Designing a minibinder against an SHSP domain-containing protein

The binder covers an exposed strand and the neighbouring loops of an SHSP domain-containing protein from Bacteria candidate phyla. Every structure and binding effect here is computed; nothing has been measured.

Target sequence: MGVKHMDFVLFDPTYHLSKASRGEWFPHIDLYEDDVSFFLILELAGVEKQDLKITIEDELVVKIRGERKNVLRSKKNACHYKVEIRSGNFARDIILPQKIDTRDIHVEQLNGIFKLTLNKKVPQKITVIEPKDQ

Starting binder: FIEKLNDKFYLLIKEDGKEHYATVNKLDDGSYMVRRLFNGLEIESKFDKEGLEEFIDGLMNSDKYDVKILLDPQGKEIEIYQKKKQ

Folding the sequences together gives this model.
């Protein structure tokens, strides 16, 4: 049975508080998987590749950072009735359900949409001795 | 093996005749940051020492890549013993 009503909280309320306290806006994303890969889609219209930084920690945590420098909004001699498009620094952290292979990452970009294909890590022949590391 | 390298070194990665570099920096906390471009997007991966060794081993043991370790951008490399292919 699917969701009956879209007004229940799908977002963690504290995550908005976290971004407000740092002054960073929170980009919208989709995250999904098939048997082989995770697919992460980032809604970052107006953000150039050189202003987007992706950091992967411990093969598991995807940190999205950057800046949207220009949303074409004039401040001079204007009365603003509604301002919802955020500019400036953004940040979002995503913890994947399992480790990925960082050797080969596929990146697509189209009109402000970025898509990352993150292949799931295939266990090595002997992984039993691997020390816990964080 | 990796602890004998400088705090900054490079991986020259060949894939299908194309060459690109990954920059490796040792951080103050003893971890390592690998910086690499994928379709023009800079992606950083943070590893502990063992994770970085596994990452490099994975590249060197793959049929997809030819990998060299360079100590500086001027092309000086070190000779390394290649791991057995799988």
């Amino acid at each position: 049975m699917g969701v009956k009503h879209m007004d229940f909280v799908l977002f963690d309320p504290t995550y908005h508080l976290s971004k407000a306290s740092r002054g960073e806006w929170f980009p919208h994303i989709d995250l999904y998987e098939d048997d082989v890969s995770f697919f992460l889609i980032l809604e970052l219209a107006g953000v150039e590749k050189q202003d987007l930084k992706i950091t992967i920690e411990d093969e598991l945590v995807v940190k999205i950072r950057g800046e949207r420098k220009n949303v074409l909004r004039s401040k001079k001699n204007a009365c603003h009735y509604k301002v919802e498009i955020r500019s400036g620094n953004f940040a979002r952290d995503i913890i994947l359900p399992q480790k990925i292979d960082t050797r080969d990452i596929h990146v697509e970009q189209l009109n402000g949409i970025f898509k990352l294909t993150l292949n799931k890590k295939v266990p090595q022949k002997i992984t039993v001795i691997e020390p816990k590391d964080q | 093996f990796i602890e004998k390298l400088n705090d900054k070194f490079y991986l020259l990665i060949k894939e299908d005749g194309k060459e690109h570099y990954a920059t490796v920096n040792k951080l103050d906390d003893g971890s390592y940051m690998v910086r690499r471009l994928f379709n023009g997007l800079e992606i950083e991966s943070k590893f502990d020492k063992e994770g970085l060794e596994e990452f490099i081993d994975g590249l060197m043991n793959s049929d997809k890549y030819d990998v060299k370790i360079l100590l500086d951008p001027q092309g000086k490399e070190i000779e390394i013993y290649q791991k057995k292919k799988q």

The binder's fourth strand pairs with the target's strand around Ile54 and Ile56, while its third strand and first helix meet the target's Arg103 to Val107. All mutations are in the binder. Each design is built from and compared with the current lead, initially the starting sequence.

Does p.Leu41Ile/p.Glu42Arg qualify as an improvement? In the fourth strand, Leu41 rests on the target's Leu52 and Val107, while Glu42 only grazes the opposite strand. It doesn't; predicted binding goes down. Ile41 additionally reaches the target's Lys49 and Phe114, and Arg42 hydrogen-bonds to its backbone, but binder Ile43 loses the target's Ile56 and Ile105. The new contacts may come at the expense of that hydrophobic fit.

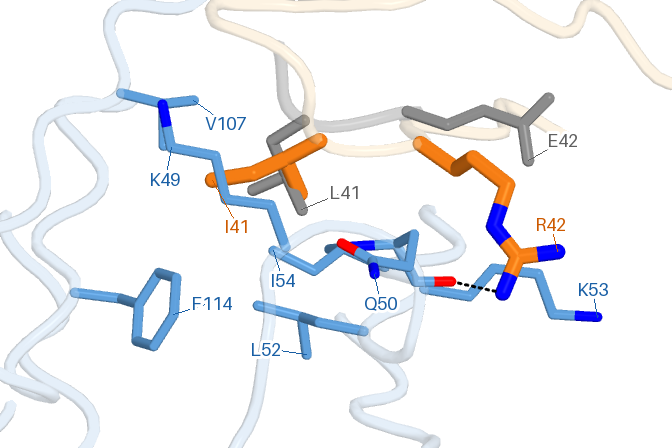
Mutations p.Leu41Ile/p.Glu42Arg near the target's Leu52, Lys53 and Val107, with old side chains gray, new ones orange and target residues blue. In every panel, a dashed line is a polar contact in that particular model; the text goes by what most predictions agree on, which may be fewer bonds.

What happens with p.Phe38Arg/p.Leu59Ala? Third-strand Phe38 lies against the target's Asp104 and Ile105, and helical Leu59 against its Arg103. Predicted binding decreases sharply, and no reliable placement emerges. Losing both hydrophobic side chains probably undermines this side of the interface, though their shares cannot be separated.

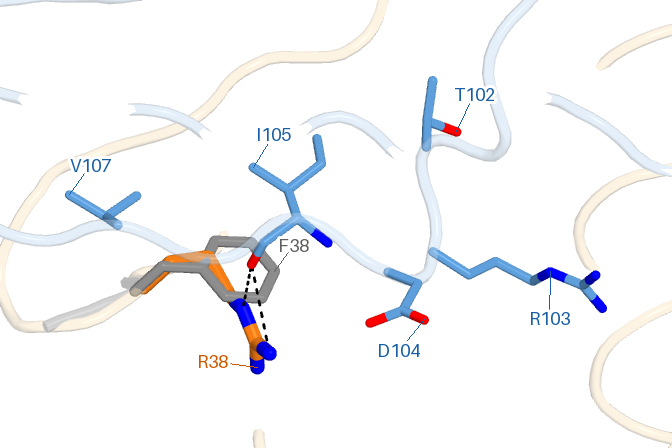
Mutation p.Phe38Arg near the target's Asp104 and Ile105.

True or false: would p.Glu44Leu cost binding? Glu44 pairs through its backbone with the target's Ile54 and Ile56, forms a salt bridge with Lys53 and hydrogen-bonds to Thr55. False; predicted binding is retained. Leucine gives up the polar side-chain bonds but keeps the packing and backbone pairing, which seem to matter more. Glu44 stays.

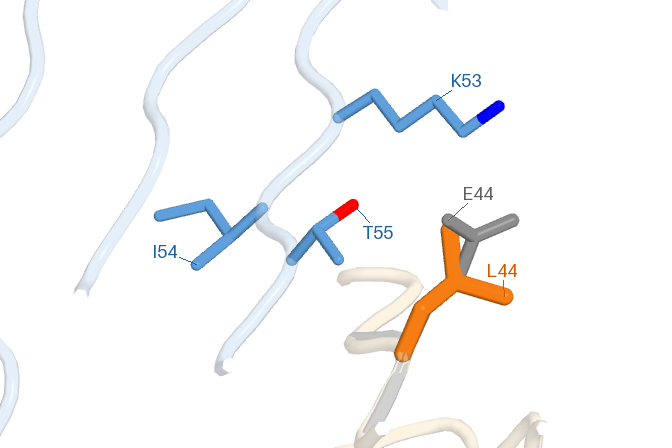
Mutation p.Glu44Leu beside the target's Lys53, Ile54 and Thr55.

Does p.Ile43Asp damage binding? Ile43 nestles among the target's Ile54, Ile56 and Ile105. It does; modelled binding suffers badly, leaving no dependable arrangement of the complex. Burying a carboxylate among hydrocarbons probably means stripping away its water with nothing offered in return.

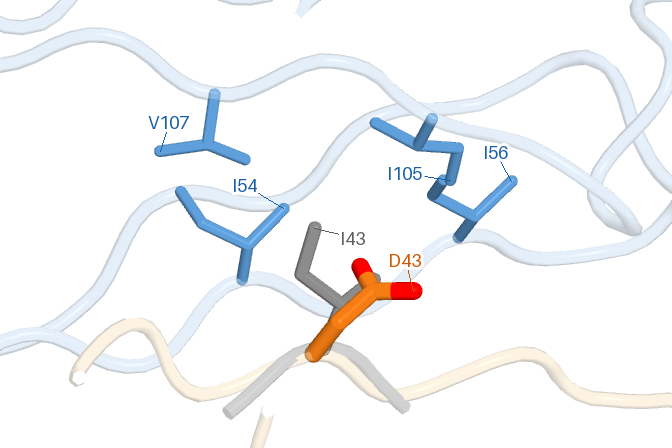
Mutation p.Ile43Asp, overlaid on the current lead's pose, near the target's Ile54, Ile56 and Ile105.

Is p.Phe38Arg/p.Leu41Ile worth making? Phe38 covers the target's Asp104 and Ile105, and Leu41 its Leu52 and Val107. Probably not; binding is predicted to fall. Arg38 hydrogen-bonds to the backbone of the target's Ile105 and Ile41 spreads its contacts, yet binder Ile43 again loses the target's Ile56 and Ile105. Both designs with Ile41 share this loss, hinting that its branched shape disturbs the neighbouring packing.

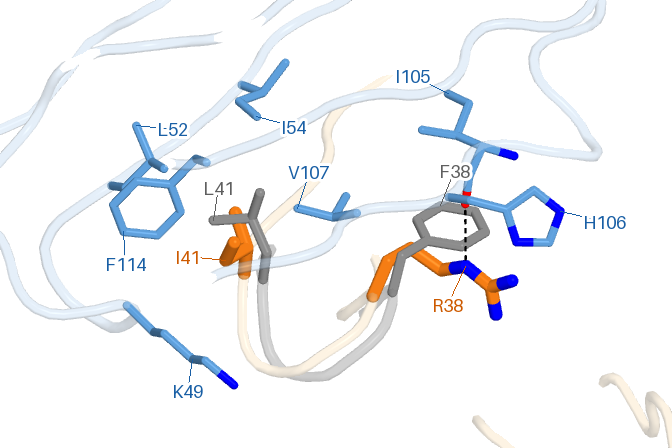
Mutations p.Phe38Arg/p.Leu41Ile near the target's Leu52, Ile105 and Val107.

If only gains count, does p.Phe38His/p.Ser45Asn earn a place? Phe38 sits on the target's Asp104 and Ile105, while fourth-strand Ser45 scarcely reaches its Ile56 and Thr102. It doesn't; predicted binding drops steeply, with no trustworthy pose. Both new side chains are polar and may suit this partly hydrophobic surface poorly, but either could be responsible.

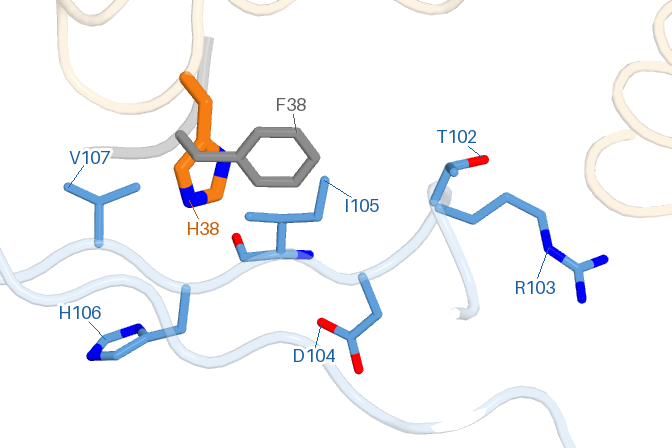
Mutation p.Phe38His near the target's Asp104, Ile105 and His106.

How does binding respond to p.Met33Phe? Met33, in the third strand, leans on the target's Thr55. Computed binding decreases. The ring only brushes that threonine, although binder Ser45 now meets the target's Thr102. Flexible methionine may fit where a rigid ring cannot.

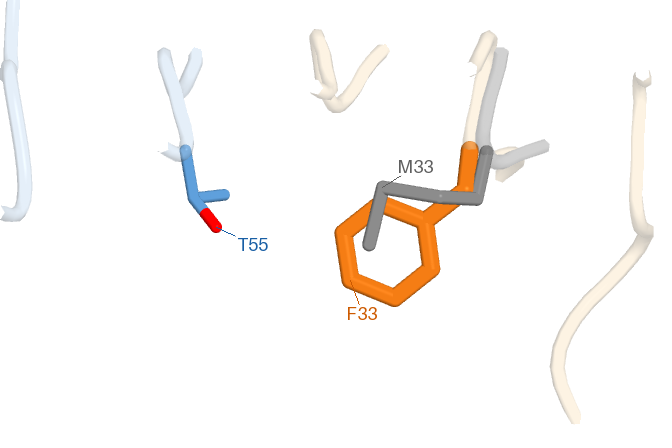
Mutation p.Met33Phe beside the target's Thr55.

Is it true that p.Asn39Val would sacrifice binding? Loop residue Asn39 touches the target's Val107 and hydrogen-bonds to its backbone, while its own backbone bonds to the target's Lys49. True, some predicted binding is lost. Valine keeps only the Lys49 bond, and binder Phe38 slips off the target's Asp104. A polar side chain appears useful for anchoring this loop.

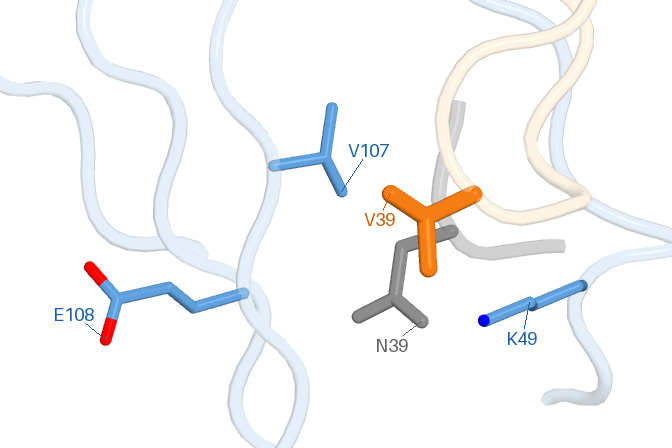
Mutation p.Asn39Val near the target's Lys49 and Val107.

Would p.Ser45Leu harm binding? Ser45 makes only glancing contact with the target's Ile56 and Thr102. It wouldn't; predicted binding improves. Leucine packs against both, apparently filling space that serine leaves empty and extending the hydrophobic patch around binder Ile43. This design becomes the current lead.

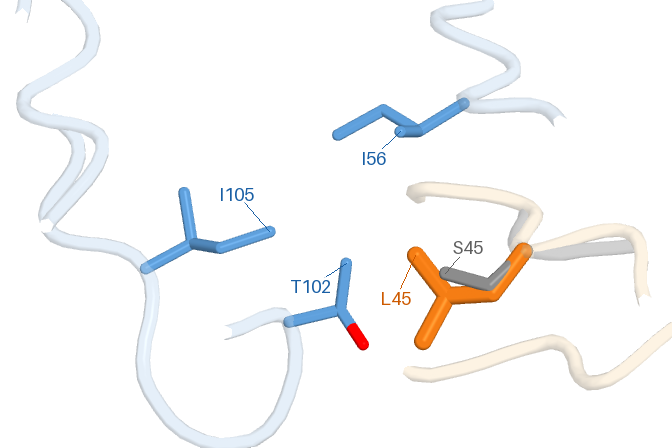
Mutation p.Ser45Leu near the target's Ile56, Thr102 and Ile105.

Is p.Gly58Ser/p.Lys76Pro worthwhile? Gly58, in the first helix, hydrogen-bonds through its backbone to the target's Arg103; loop residue Lys76 has no lasting target contact. Probably not; a large fall in binding is predicted. Ser58 loses the bond and hardly meets the arginine, while Pro76 stays clear of the target. Serine may crowd a close approach, or proline may distort the binder.

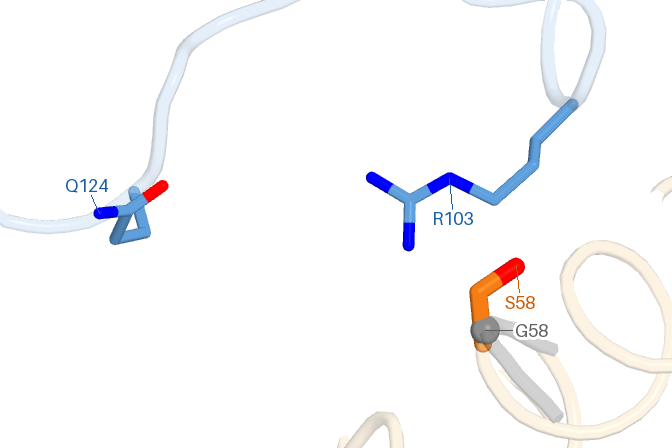
Mutation p.Gly58Ser near the target's Arg103 and Gln124.

Does p.Phe55Tyr/p.Leu71Lys count as an advance? Helical Phe55 now rests on the target's Thr102 and Arg103, while loop residue Leu71 has no steady partner on the target. It does; predicted binding goes up. Tyr55 keeps the same contacts and Lys71 makes none, so contacts don't explain the gain, and neither mutation can be credited alone. Both join Leu45 in the current lead.

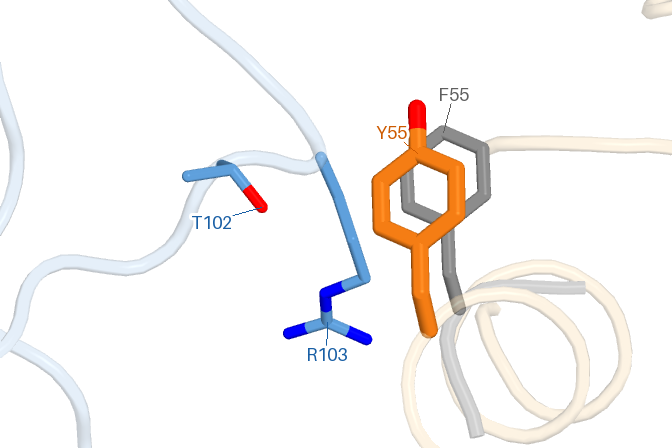
Mutation p.Phe55Tyr beside the target's Thr102 and Arg103.

What does p.Lys49Glu do? The binder's Lys49, in its first helix, makes no consistent target contact. Predicted binding stays put. Glutamate finds no partner either, which probably explains why reversing the charge matters so little. The mutation is not kept.

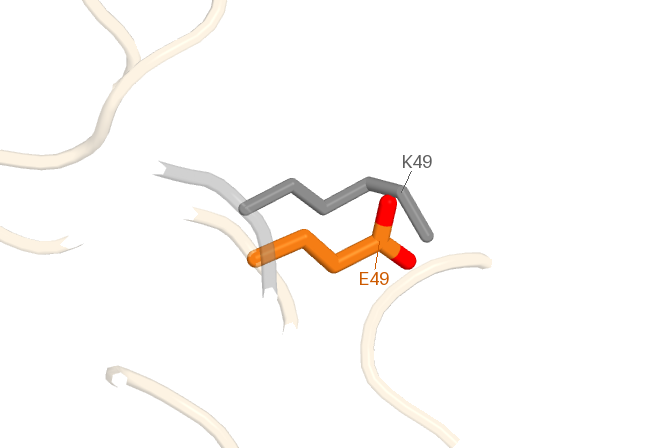
Mutation p.Lys49Glu, with no target residue close enough to draw.

True or false: would p.His20Thr/p.Asp48Ser weaken binding? Second-strand His20 lacks a stable target contact, and loop residue Asp48 just skims the target's Asp58. False; binding is expected to hold. Thr20 and Ser48 remain equally peripheral, and removing a negative charge near the target's aspartate brings no evident benefit. Neither is carried forward.

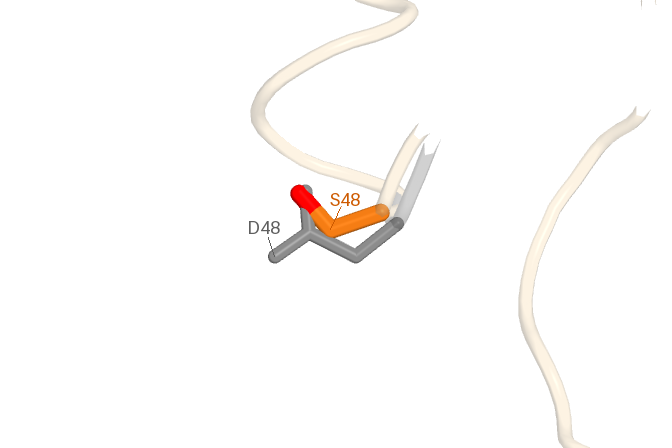
Mutation p.Asp48Ser, with no target residue near enough to show.

Does p.Asn39Asp hurt binding? Asn39 ties its loop to the target's Lys49 and Val107. It doesn't; modelled binding is stable. Aspartate preserves these contacts, probably because, unlike valine, it can accept a hydrogen bond. New contacts from the binder's tail, including a salt bridge from Lys84 to the target's Glu130, bring no clear gain. Asn39 stays.

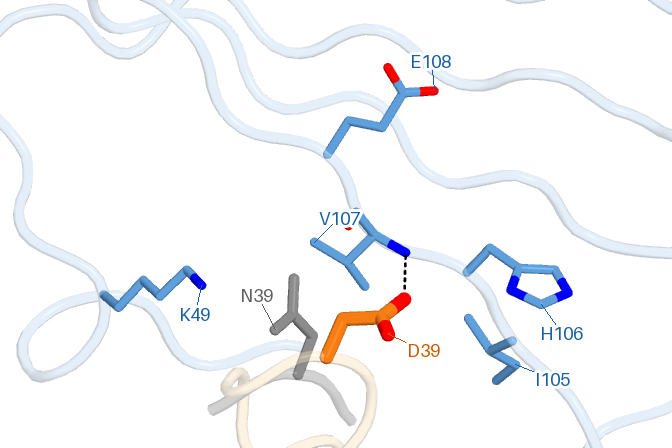
Mutation p.Asn39Asp near the target's Lys49, His106 and Val107.

Is p.Glu15Lys/p.Asn39Asp worth having? First-strand Glu15 has no regular target contact, while Asn39 bonds to the target's Lys49 and Val107. Not for binding; little change is expected. Lys15 only grazes the target's Asp104, and Asp39 trades the target's Lys49 for His106 while holding Val107, seemingly the more important anchor. The current lead stands.

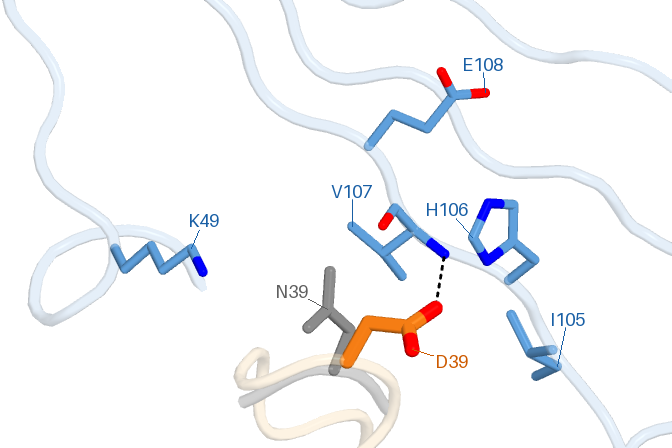
Mutation p.Asn39Asp beside the target's Lys49, His106 and Val107.

Does p.Ile80Phe qualify as a gain? Ile80, in the binder's tail, has no persistent target contact. It doesn't; predicted binding is flat. Phenylalanine settles on nothing either, so its larger surface apparently goes unused. Ile80 stays.

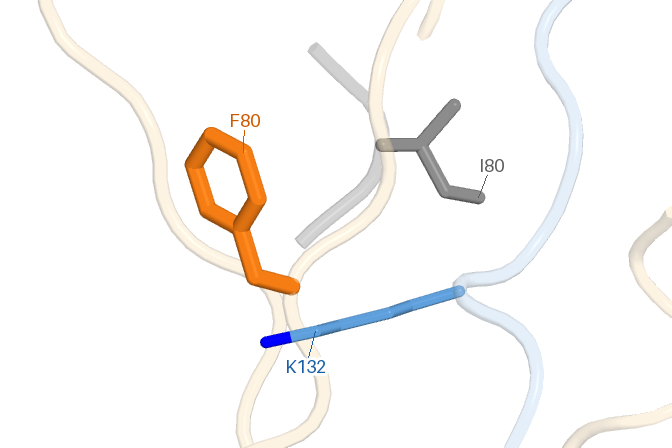
Mutation p.Ile80Phe near the target's Lys132, with the old binder overlaid on the new pose.

What follows from p.Leu45Tyr? Leu45 fits against the target's Ile56 and Thr102. Predicted binding decreases greatly. Tyrosine also reaches the target's Ile105 and bonds to the Thr102 backbone, but binder Lys46 loses its backbone pairing with the target's Asp58, and binder Met33 and Phe47 lose their packing. The ring is probably too large, prising the strands apart at this end.

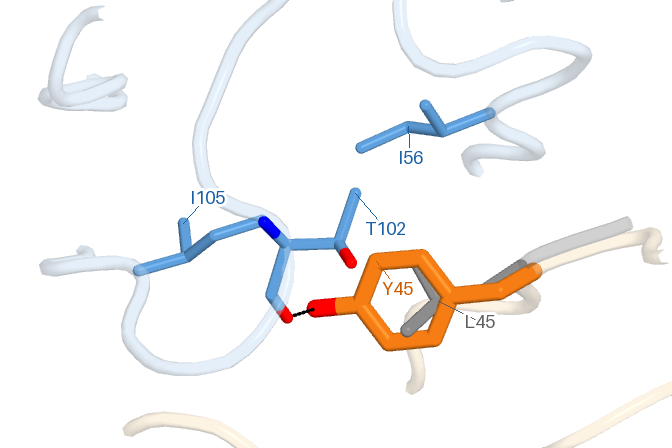
Mutation p.Leu45Tyr near the target's Ile56, Thr102 and Ile105.

The best design overall carries p.Ser45Leu/p.Phe55Tyr/p.Leu71Lys. It is predicted to bind far better than the start, with a confidently modelled interface.

Final binder: FIEKLNDKFYLLIKEDGKEHYATVNKLDDGSYMVRRLFNGLEIELKFDKEGLEEYIDGLMNSDKYDVKILKDPQGKEIEIYQKKKQ

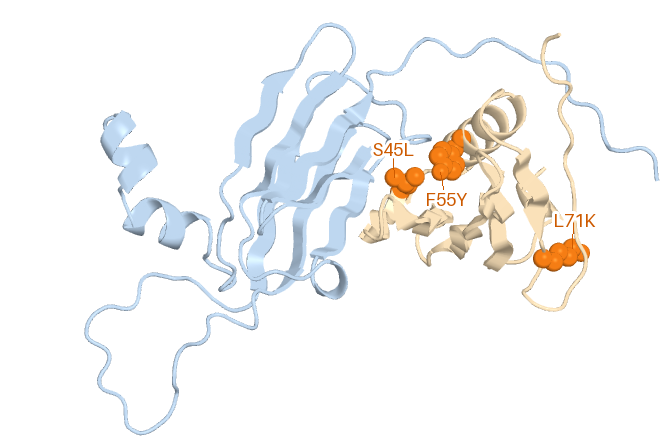
The final complex, with the target pale blue, the binder pale orange and side chains that differ from the start as orange spheres.

The predictions favor a binder that pairs its backbone with the target's Ile54, Ile56 and Asp58 and lays well-fitted aliphatic side chains alongside: Leu41, Ile43 and Leu45, the last outperforming both small serine and bulky tyrosine. Binder position 39 suits asparagine or aspartate, which bond to the target's Val107 backbone, and position 33 prefers methionine to phenylalanine. Position 44 accepts glutamate or leucine.

Around the target's Thr102 to Ile105, the predictions favor keeping binder Phe38, Gly58 and Leu59, plus Tyr55 together with the more distant Lys71, although all were tested only in combinations. They count against a charge at position 43, a nonpolar valine at 39, and extra contacts that displace the central packing or strand pairing, while the peripheral changes at 15, 20, 48, 49 and 80 offer little.